# Designing a minibinder for Cmr5

The target was the CRISPR type III-B/RAMP module-associated protein Cmr5 from Methanomicrobiales.

Target sequence: MPKNNVLTRNQVRAKIAYNLVSSPEAKGDKDYPKLAKKFPALVHTCGLAQAIAFVRAKEGDTGTVYLNHLSSVMGRSRNDLEERSHSALLPEYQRLSLEAIESASWIKRYAEALLKESEP

Starting 68-residue binder: SEKEIIREELEYLKHLFRFYVNEGGKYSSLSKEELKEIIEFIKKNIKGFAPYLDEEEKKKLEEEFLKQ

Backbone model:
């Protein structure tokens, strides 16, 4: 990895995640922090494709907002993220999954810090 | 190698820059000011790669990403 004078992709992701979690649509949605906090573990437990399918099936408008945020941190449209999660061959799927986990982890960290609620 | 890692990271940042310049407003709740801040932040990160590039690579980078 480059050192000294350059940021890693994760530092850029962190910047983007901070701005998205700070947005009115995240702050104004009491269900968003709960989803943001659980999504990384959902990917670890079920895999990326199944985690996305769960969000689409169960989380309604909150799920749409969250997946738009996740894909934006990853530098992708939501449609591209969803399509590649279904169609990618194993090497691409594994890389996509790692990118999603890293990006979702930043969203989770900021949800904990900025959307700090006593009850989800 | 380190050169491969640097170029892979740079290509990712170029992709990210193009995404936010061309499509970022379509897929996020970011304000125009926030989008500008993110685009400038990515551009600053890309500039940091210049010392690792040869002169042809630097010229292409400047023409595509750094003149704004």
């Amino acid at each position: 990895m480059p050192k000294n004078n350059v940021l890693t992709r994760n530092q850029v992701r962190a910047k983007i995640a901070y701005n998205l979690v700070s947005s009115p649509e995240a702050k104004g949605d009491k269900d968003y922090p709960k989803l943001a906090k659980k999504f990384p573990a959902l990917v670890h437990t079920c895999g990326l494709a199944q985690a996305i399918a769960f969000v689409r099936a169960k989380e309604g408008d909150t799920g749409t907002v969250y997946l738009n945020h996740l894909s934006s941190v990853m530098g992708r449209s939501r449609n591209d993220l969803e399509e590649r999660s279904h169609s990618a061959l194993l090497p691409e799927y594994q890389r996509l999954s790692l990118e999603a986990i890293e990006s979702a982890s930043w969203i989770k960290r900021y949800a904990e810090a900025l959307l700090k609620e006593s009850e989800p | 190698s380190e050169k491969e890692i640097i170029r892979e990271e740079l290509e990712y940042l170029k992709h990210l820059f193009r995404f936010y310049v061309n499509e970022g407003g379509k897929y996020s709740s970011l304000s125009k000011e926030e989008l500008k801040e993110i685009i400038e932040f990515i551009k600053k990160n890309i500039k940091g790669f210049a010392p690792y590039l040869d002169e042809e690579e630097k010229k292409k980078l400047e023409e595509e990403f750094l003149k704004q």

All structures and binding outcomes here were computed, not measured.

## Along the first helix

With Phe19→Gln + Gly48→Met, the binder's predicted association was strongly disfavored relative to the starting design. Phe19 had rested against the target's Ser72, Gly75 and Arg76, while Gly48, in the second helix, only grazed its Asn5 and Val6. No reliable pose emerged, so either the lost ring or the added bulk could have been responsible.

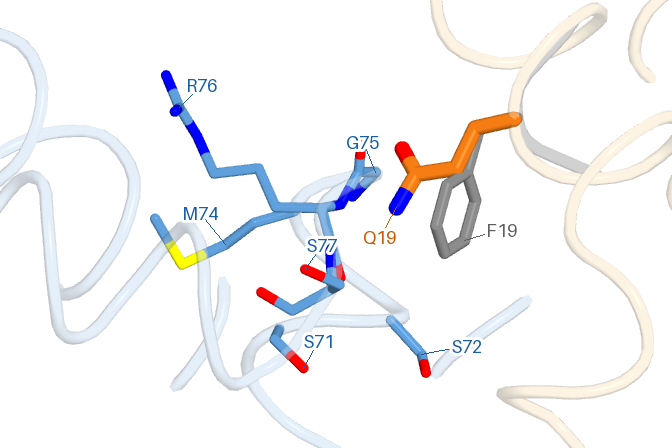
Phe19→Gln overlaid on the earlier pose near target Ser72, Gly75 and Arg76, with the old side chain gray, the new one orange and target residues blue. The close-ups each come from a single predicted structure, whose polar contacts are dashed; the description keeps to bonds found in a majority of the models.

With Glu9→Asp alone, predicted binding went up, making this mutant the current lead. The shorter acid kept the salt bridge to target Arg9 but gave up its packing and backbone hydrogen bond there. The binder's Glu8 also paired with that arginine, and its Tyr12 traded a hydrogen bond to target Arg13 for packing on Val12. Shortening the side chain may have let two acids share one positive charge.

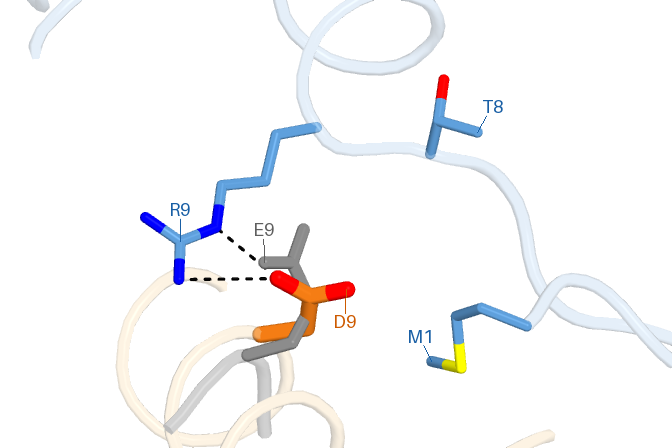
Glu9→Asp beside target Thr8 and Arg9.

Introducing Leu16→Met + Glu37→Tyr decreased predicted affinity. Binder position 16 shifted from target Ile16 to Gly75. In the second helix, Tyr37 lay against target Lys15 and Asn19, but lacked the charge for Glu37's salt bridge to Lys15. Either exchange might have been costly.

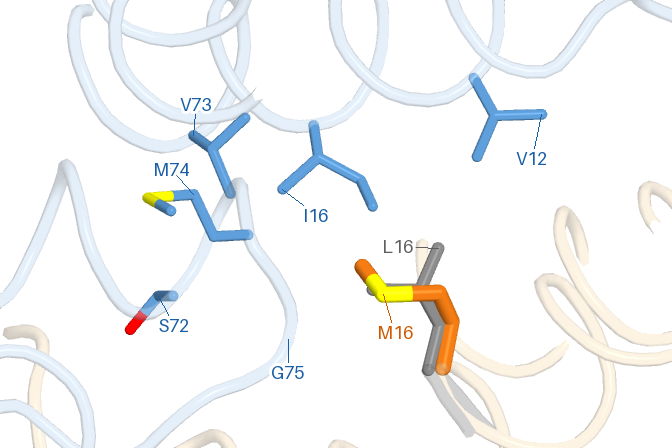
Leu16→Met among target Val12, Ile16 and Gly75.

## The loop and the helices around it

Ser28→Lys + Glu34→Lys was predicted to come out level with the current lead and was not kept. Loop position 28 only brushed the target with either side chain. Lys34 gained a hydrogen bond to target Asn19, where Glu34 had made no lasting contact, but the binder's Glu37 lost its salt bridge. Gains and losses may have cancelled.

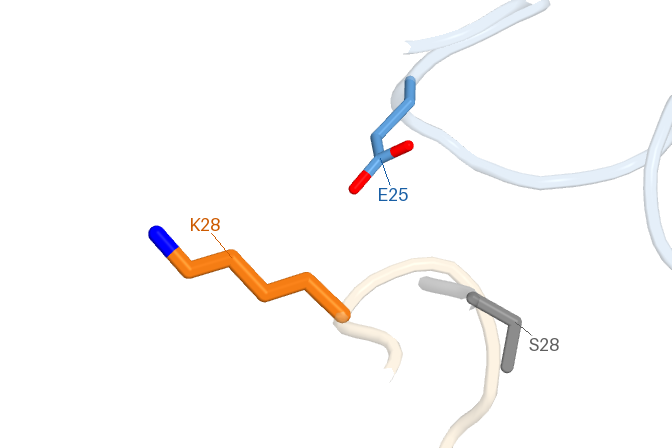
Ser28→Lys near target Glu25, with the old binder overlaid on the new pose.

For Phe19→Ile + Ile38→Leu, modelled association was disfavored relative to the current lead. Ile19 still touched target Gly75 and Arg76 but no longer Ser72, and Leu38 moved from target Asn19 to Ile16. The binder's His15 and Tyr20 lost their hydrogen bonds to the target backbone, which the new contacts from its Tyr12 apparently could not offset.

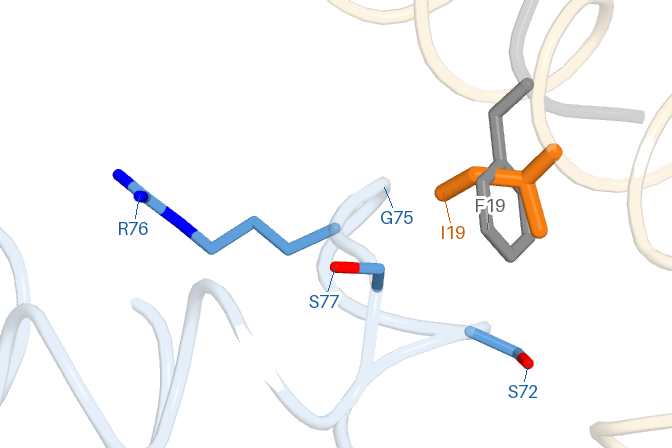
Phe19→Ile beside target Ser72, Gly75 and Arg76.

With Tyr27→Phe + Phe49→Lys, predicted binding fell sharply, and the mutant had no dependable pose. Tyr27 had leaned on target Ser77, and Phe49 on target Val6. A charged lysine is a poor partner for valine, though the missing hydroxyl at 27 may also have mattered.

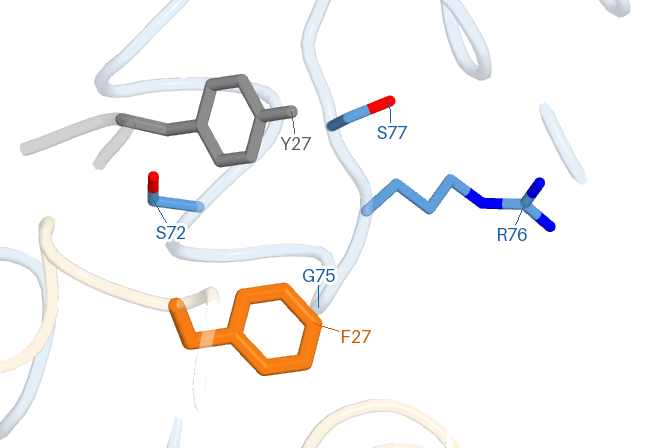
Tyr27→Phe overlaid on the earlier pose near target Arg76 and Ser77.

Introducing Ser29→His + Asn45→Met greatly decreased predicted affinity. Ser29 had hydrogen-bonded to target Ser23 and Glu25, and Asn45 had sat against target Leu7. Both replacements were larger, so crowding was possible, but the placement was too uncertain to tell.

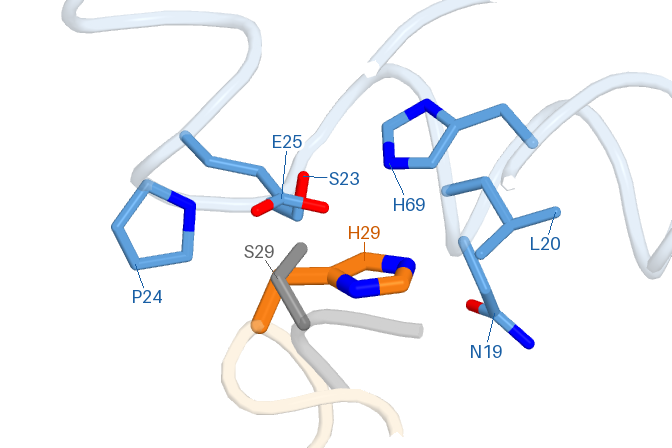
Ser29→His overlaid on the earlier pose near target Ser23 and Glu25.

Ser29→Pro + Phe41→Trp came out ahead in the predictions and became the current lead. Proline exchanged serine's hydrogen bonds for packing against target Leu20, Asn68, His69 and Ser72, and may have stiffened the loop. Trp41 covered the same target residues as phenylalanine (Leu7, Val12 and Lys15) with a broader ring. Either could have supplied the gain, which came despite the loss of the binder's Glu37 salt bridge.

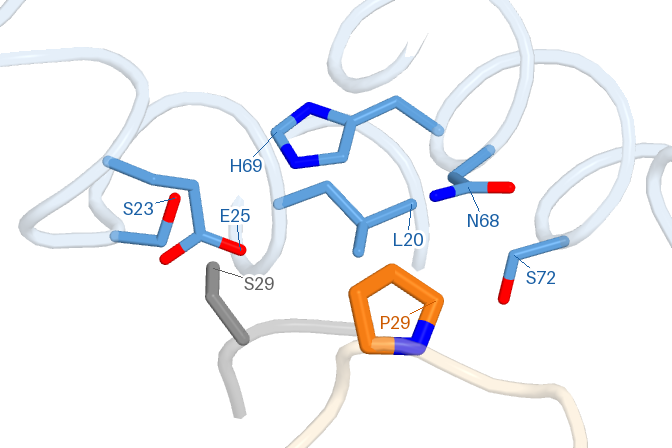
Ser29→Pro among target Leu20, Asn68, His69 and Ser72.

For Ser28→Thr + Ile38→Met + Gly48→Ala, predicted association was favored over the current lead, and all three were carried forward. Flexible Met38 reached target Ile16 and Asn19, whereas isoleucine had been touching Lys15. Thr28 lost serine's hydrogen bond to target Ser72, and Ala48 stayed as peripheral as glycine. Better packing at 38 or alanine's preference for helices could have helped.

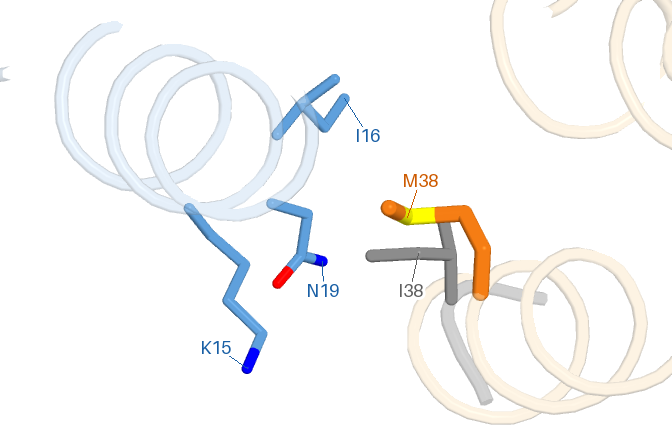
Ile38→Met beside target Lys15, Ile16 and Asn19.

## The first helix's contact face and the loop beyond

With Asp9→Ala + Phe19→Tyr, predicted binding dropped steeply, leaving no trustworthy pose. Alanine could not maintain Asp9's salt bridge to target Arg9, and tyrosine added a hydroxyl to the ring that had fitted against target Ser72, Gly75 and Arg76.

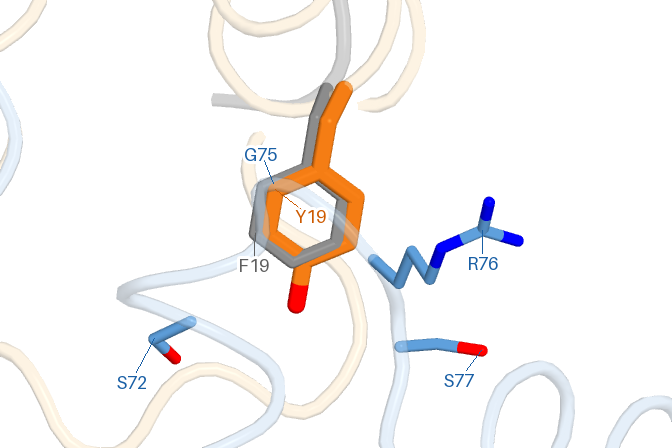
Phe19→Tyr beside target Ser72, Gly75 and Arg76.

Introducing Phe19→Tyr + Tyr27→Arg also cut predicted affinity heavily, with no well-defined complex. Arginine put a positive charge where Tyr27 had met target Ser77, between the target's Arg76 and Arg78. Tyr19's recurrence cast suspicion on it, but it was never tried alone.

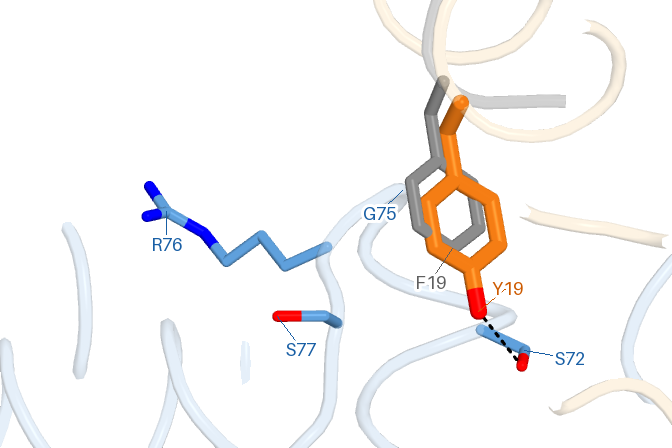
Phe19→Tyr near target Gly75, Arg76 and Ser77.

Tyr12→Phe + Leu16→Pro was predicted to land far behind the current lead and could not be placed reliably. Tyr12 had packed on target Arg9, Val12 and Arg13 and hydrogen-bonded to the Val73 backbone, presumably through the hydroxyl that phenylalanine lacks. Proline probably distorted the helix where Leu16 had met target Ile16.

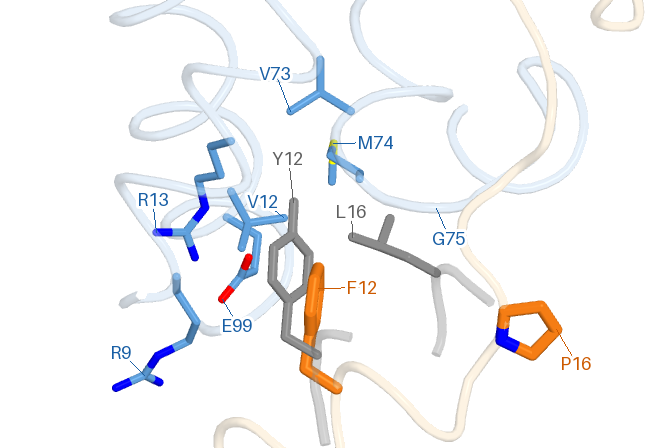
Tyr12→Phe + Leu16→Pro overlaid on the earlier pose near target Arg9, Val12, Arg13 and Val73.

For Leu13→Phe + Phe19→Leu + Pro29→Tyr, computed association was strongly disfavored, with no convincing pose. The mutant removed the ring at 19 and added rings where Leu13 had touched target Val12 and Pro29 had touched target Leu20 and Glu25. Those sites may have lacked room.

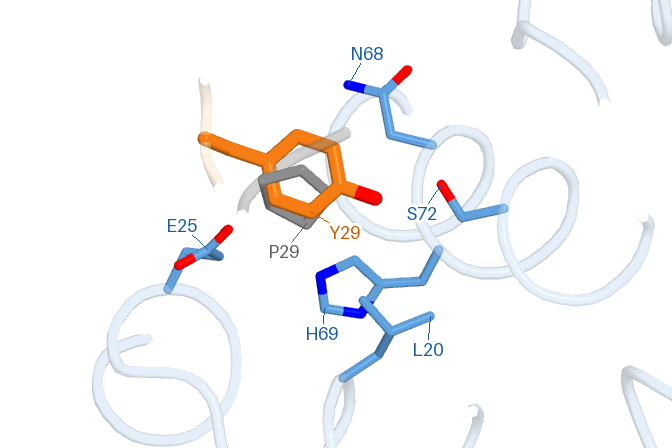
Pro29→Tyr overlaid on the earlier pose near target Leu20 and Glu25.

With Asp9→Leu + Pro29→Trp + Phe49→Tyr, predicted binding went far down and the pose was unresolved. Leucine removed an acid from target Arg9, tryptophan brought bulk to proline's site by target Leu20, and tyrosine added polarity beside target Val6. Their effects could not be separated.

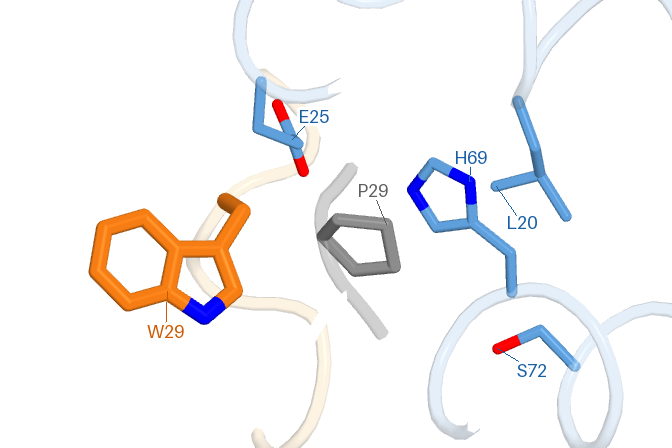
Pro29→Trp overlaid on the earlier pose near target Leu20 and His69.

Introducing Phe19→Met + Tyr20→His + Thr28→Lys sharply decreased predicted affinity, again without a credible pose. Methionine lacked Phe19's flat face, and the shorter histidine might not have reproduced Tyr20's hydrogen bond to the target's Ser72 backbone. Lys28 was less suspect, having appeared in a neutral mutant earlier.

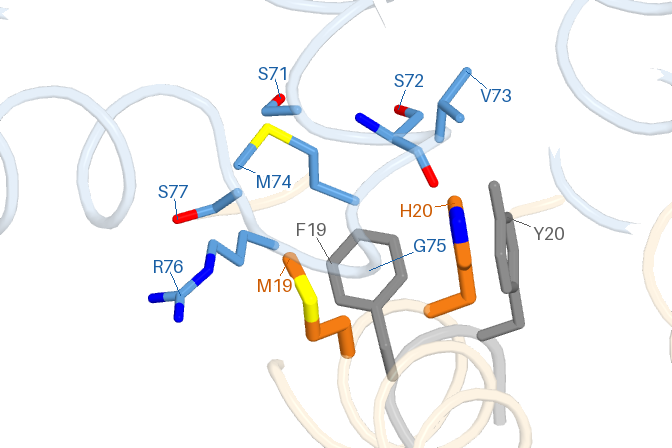
Phe19→Met + Tyr20→His overlaid on the earlier pose near target Ser72, Gly75 and Arg76.

Leu16→Ile + Phe19→Trp + Leu30→Ala finished far behind the current lead in the predictions. The binder's Ile16 kept the contact with target Ile16, and Ala30 reached target Pro24, where leucine had had no steady partner. Trp19, however, left target Gly75 and Arg76 for Leu20 while retaining Ser72. The binder's Glu8 also lost its salt bridge, suggesting a shift along the whole helix.

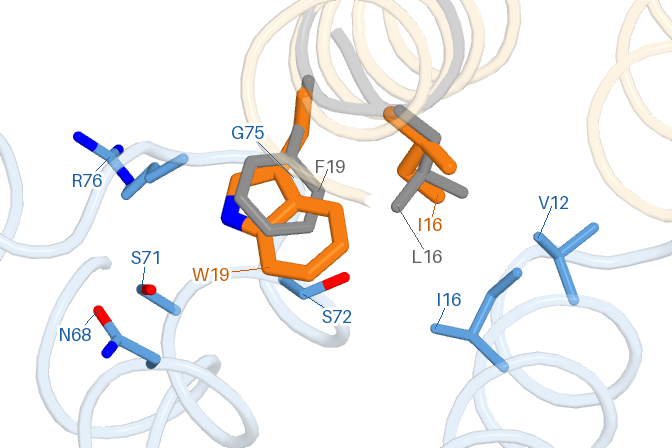
Phe19→Trp + Leu16→Ile near target Ile16, Ser72 and Gly75, with the old binder overlaid on the new pose.

## Polar positions on both helices

For Asn45→Asp alone, predicted association was strongly disfavored, and no reliable pose remained. Asn45 had packed against target Leu7. Aspartate is nearly the same size, so the likely problem was burying a charge against a hydrophobic side chain.

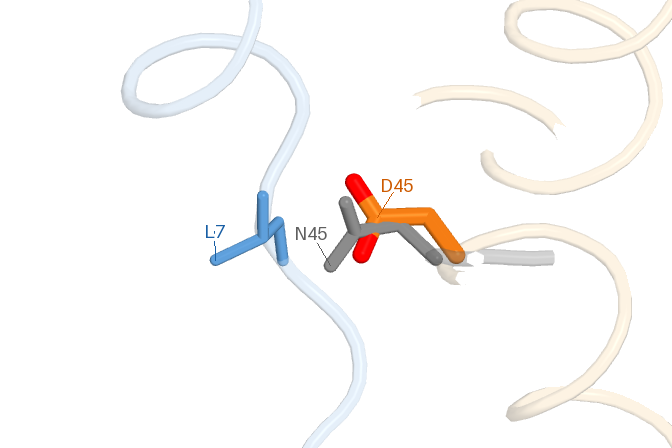
Asn45→Asp beside target Leu7.

With Arg7→Lys + His15→Asn, predicted binding went up, and both replacements were kept. Binder position 7 had no stable contact either way. Asn15 only skimmed target Gly75, losing histidine's hydrogen bonds to the Met74 and Gly75 backbone, and the binder's Tyr20 lost its bond to Ser72. Meanwhile, the binder's Leu16 reached Gly75, and its Tyr27 packed on target Arg78 and hydrogen-bonded to Asn79. The smaller residue may have let the helix resettle, though the contacts did not clearly explain the gain.

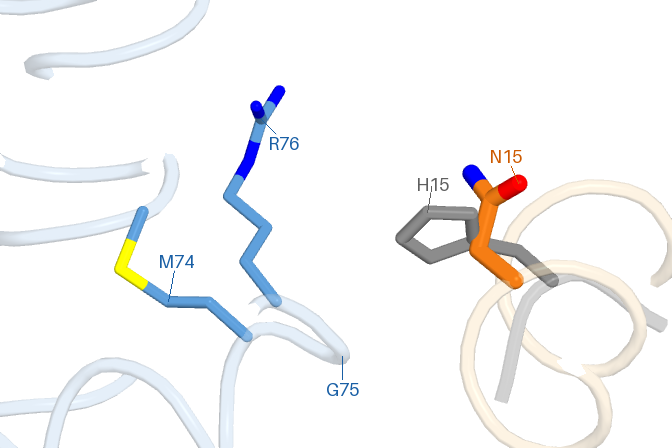
His15→Asn beside target Met74, Gly75 and Arg76.

## What Cmr5 wants from a binder

That mutant was the best overall, with a confidently modelled interface and far better predicted binding than the start. It carried Arg7→Lys + Glu9→Asp + His15→Asn + Ser28→Thr + Ser29→Pro + Ile38→Met + Phe41→Trp + Gly48→Ala.

Final sequence: SEKEIIKEDLEYLKNLFRFYVNEGGKYTPLSKEELKEMIEWIKKNIKAFAPYLDEEEKKKLEEEFLKQ

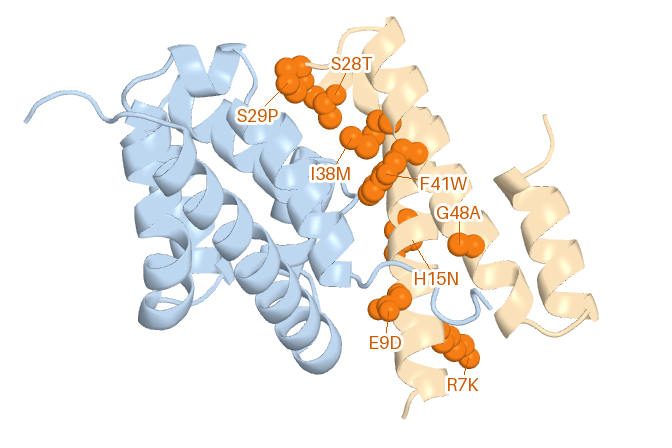
The final complex, with the target pale blue, the binder pale orange and side chains that differ from the start as orange spheres.

On the binder's first helix, the predictions favored acids at 8 and 9 facing target Arg9, with aspartate preferred to glutamate at 9. The best design kept Tyr12 bonded to the target's Val73 backbone, leucines at 13 and 16 against target Val12 and Ile16, and Tyr27 along target Ser77 to Asn79. Phe19 lay across target Ser72 and Gly75 to Ser77, and every mutant that replaced it fared worse, although each carried other changes.

In the loop and second helix, the predictions favored compact Pro29 by target Leu20, Met38 on target Ile16 and Asn19, and broad Trp41 over target Leu7, Val12 and Lys15. Neutral Asn45 and the aromatic Phe49 and Tyr52 covered the target's N-terminal stretch.

The clearest thing to avoid was a negative charge at binder position 45. Combined replacements also argued, less directly, against rings larger than proline at 29, proline at 16, lysine at 49 and loss of the acid at 9. Hydrogen bonds were negotiable, since several disappeared as predicted binding improved.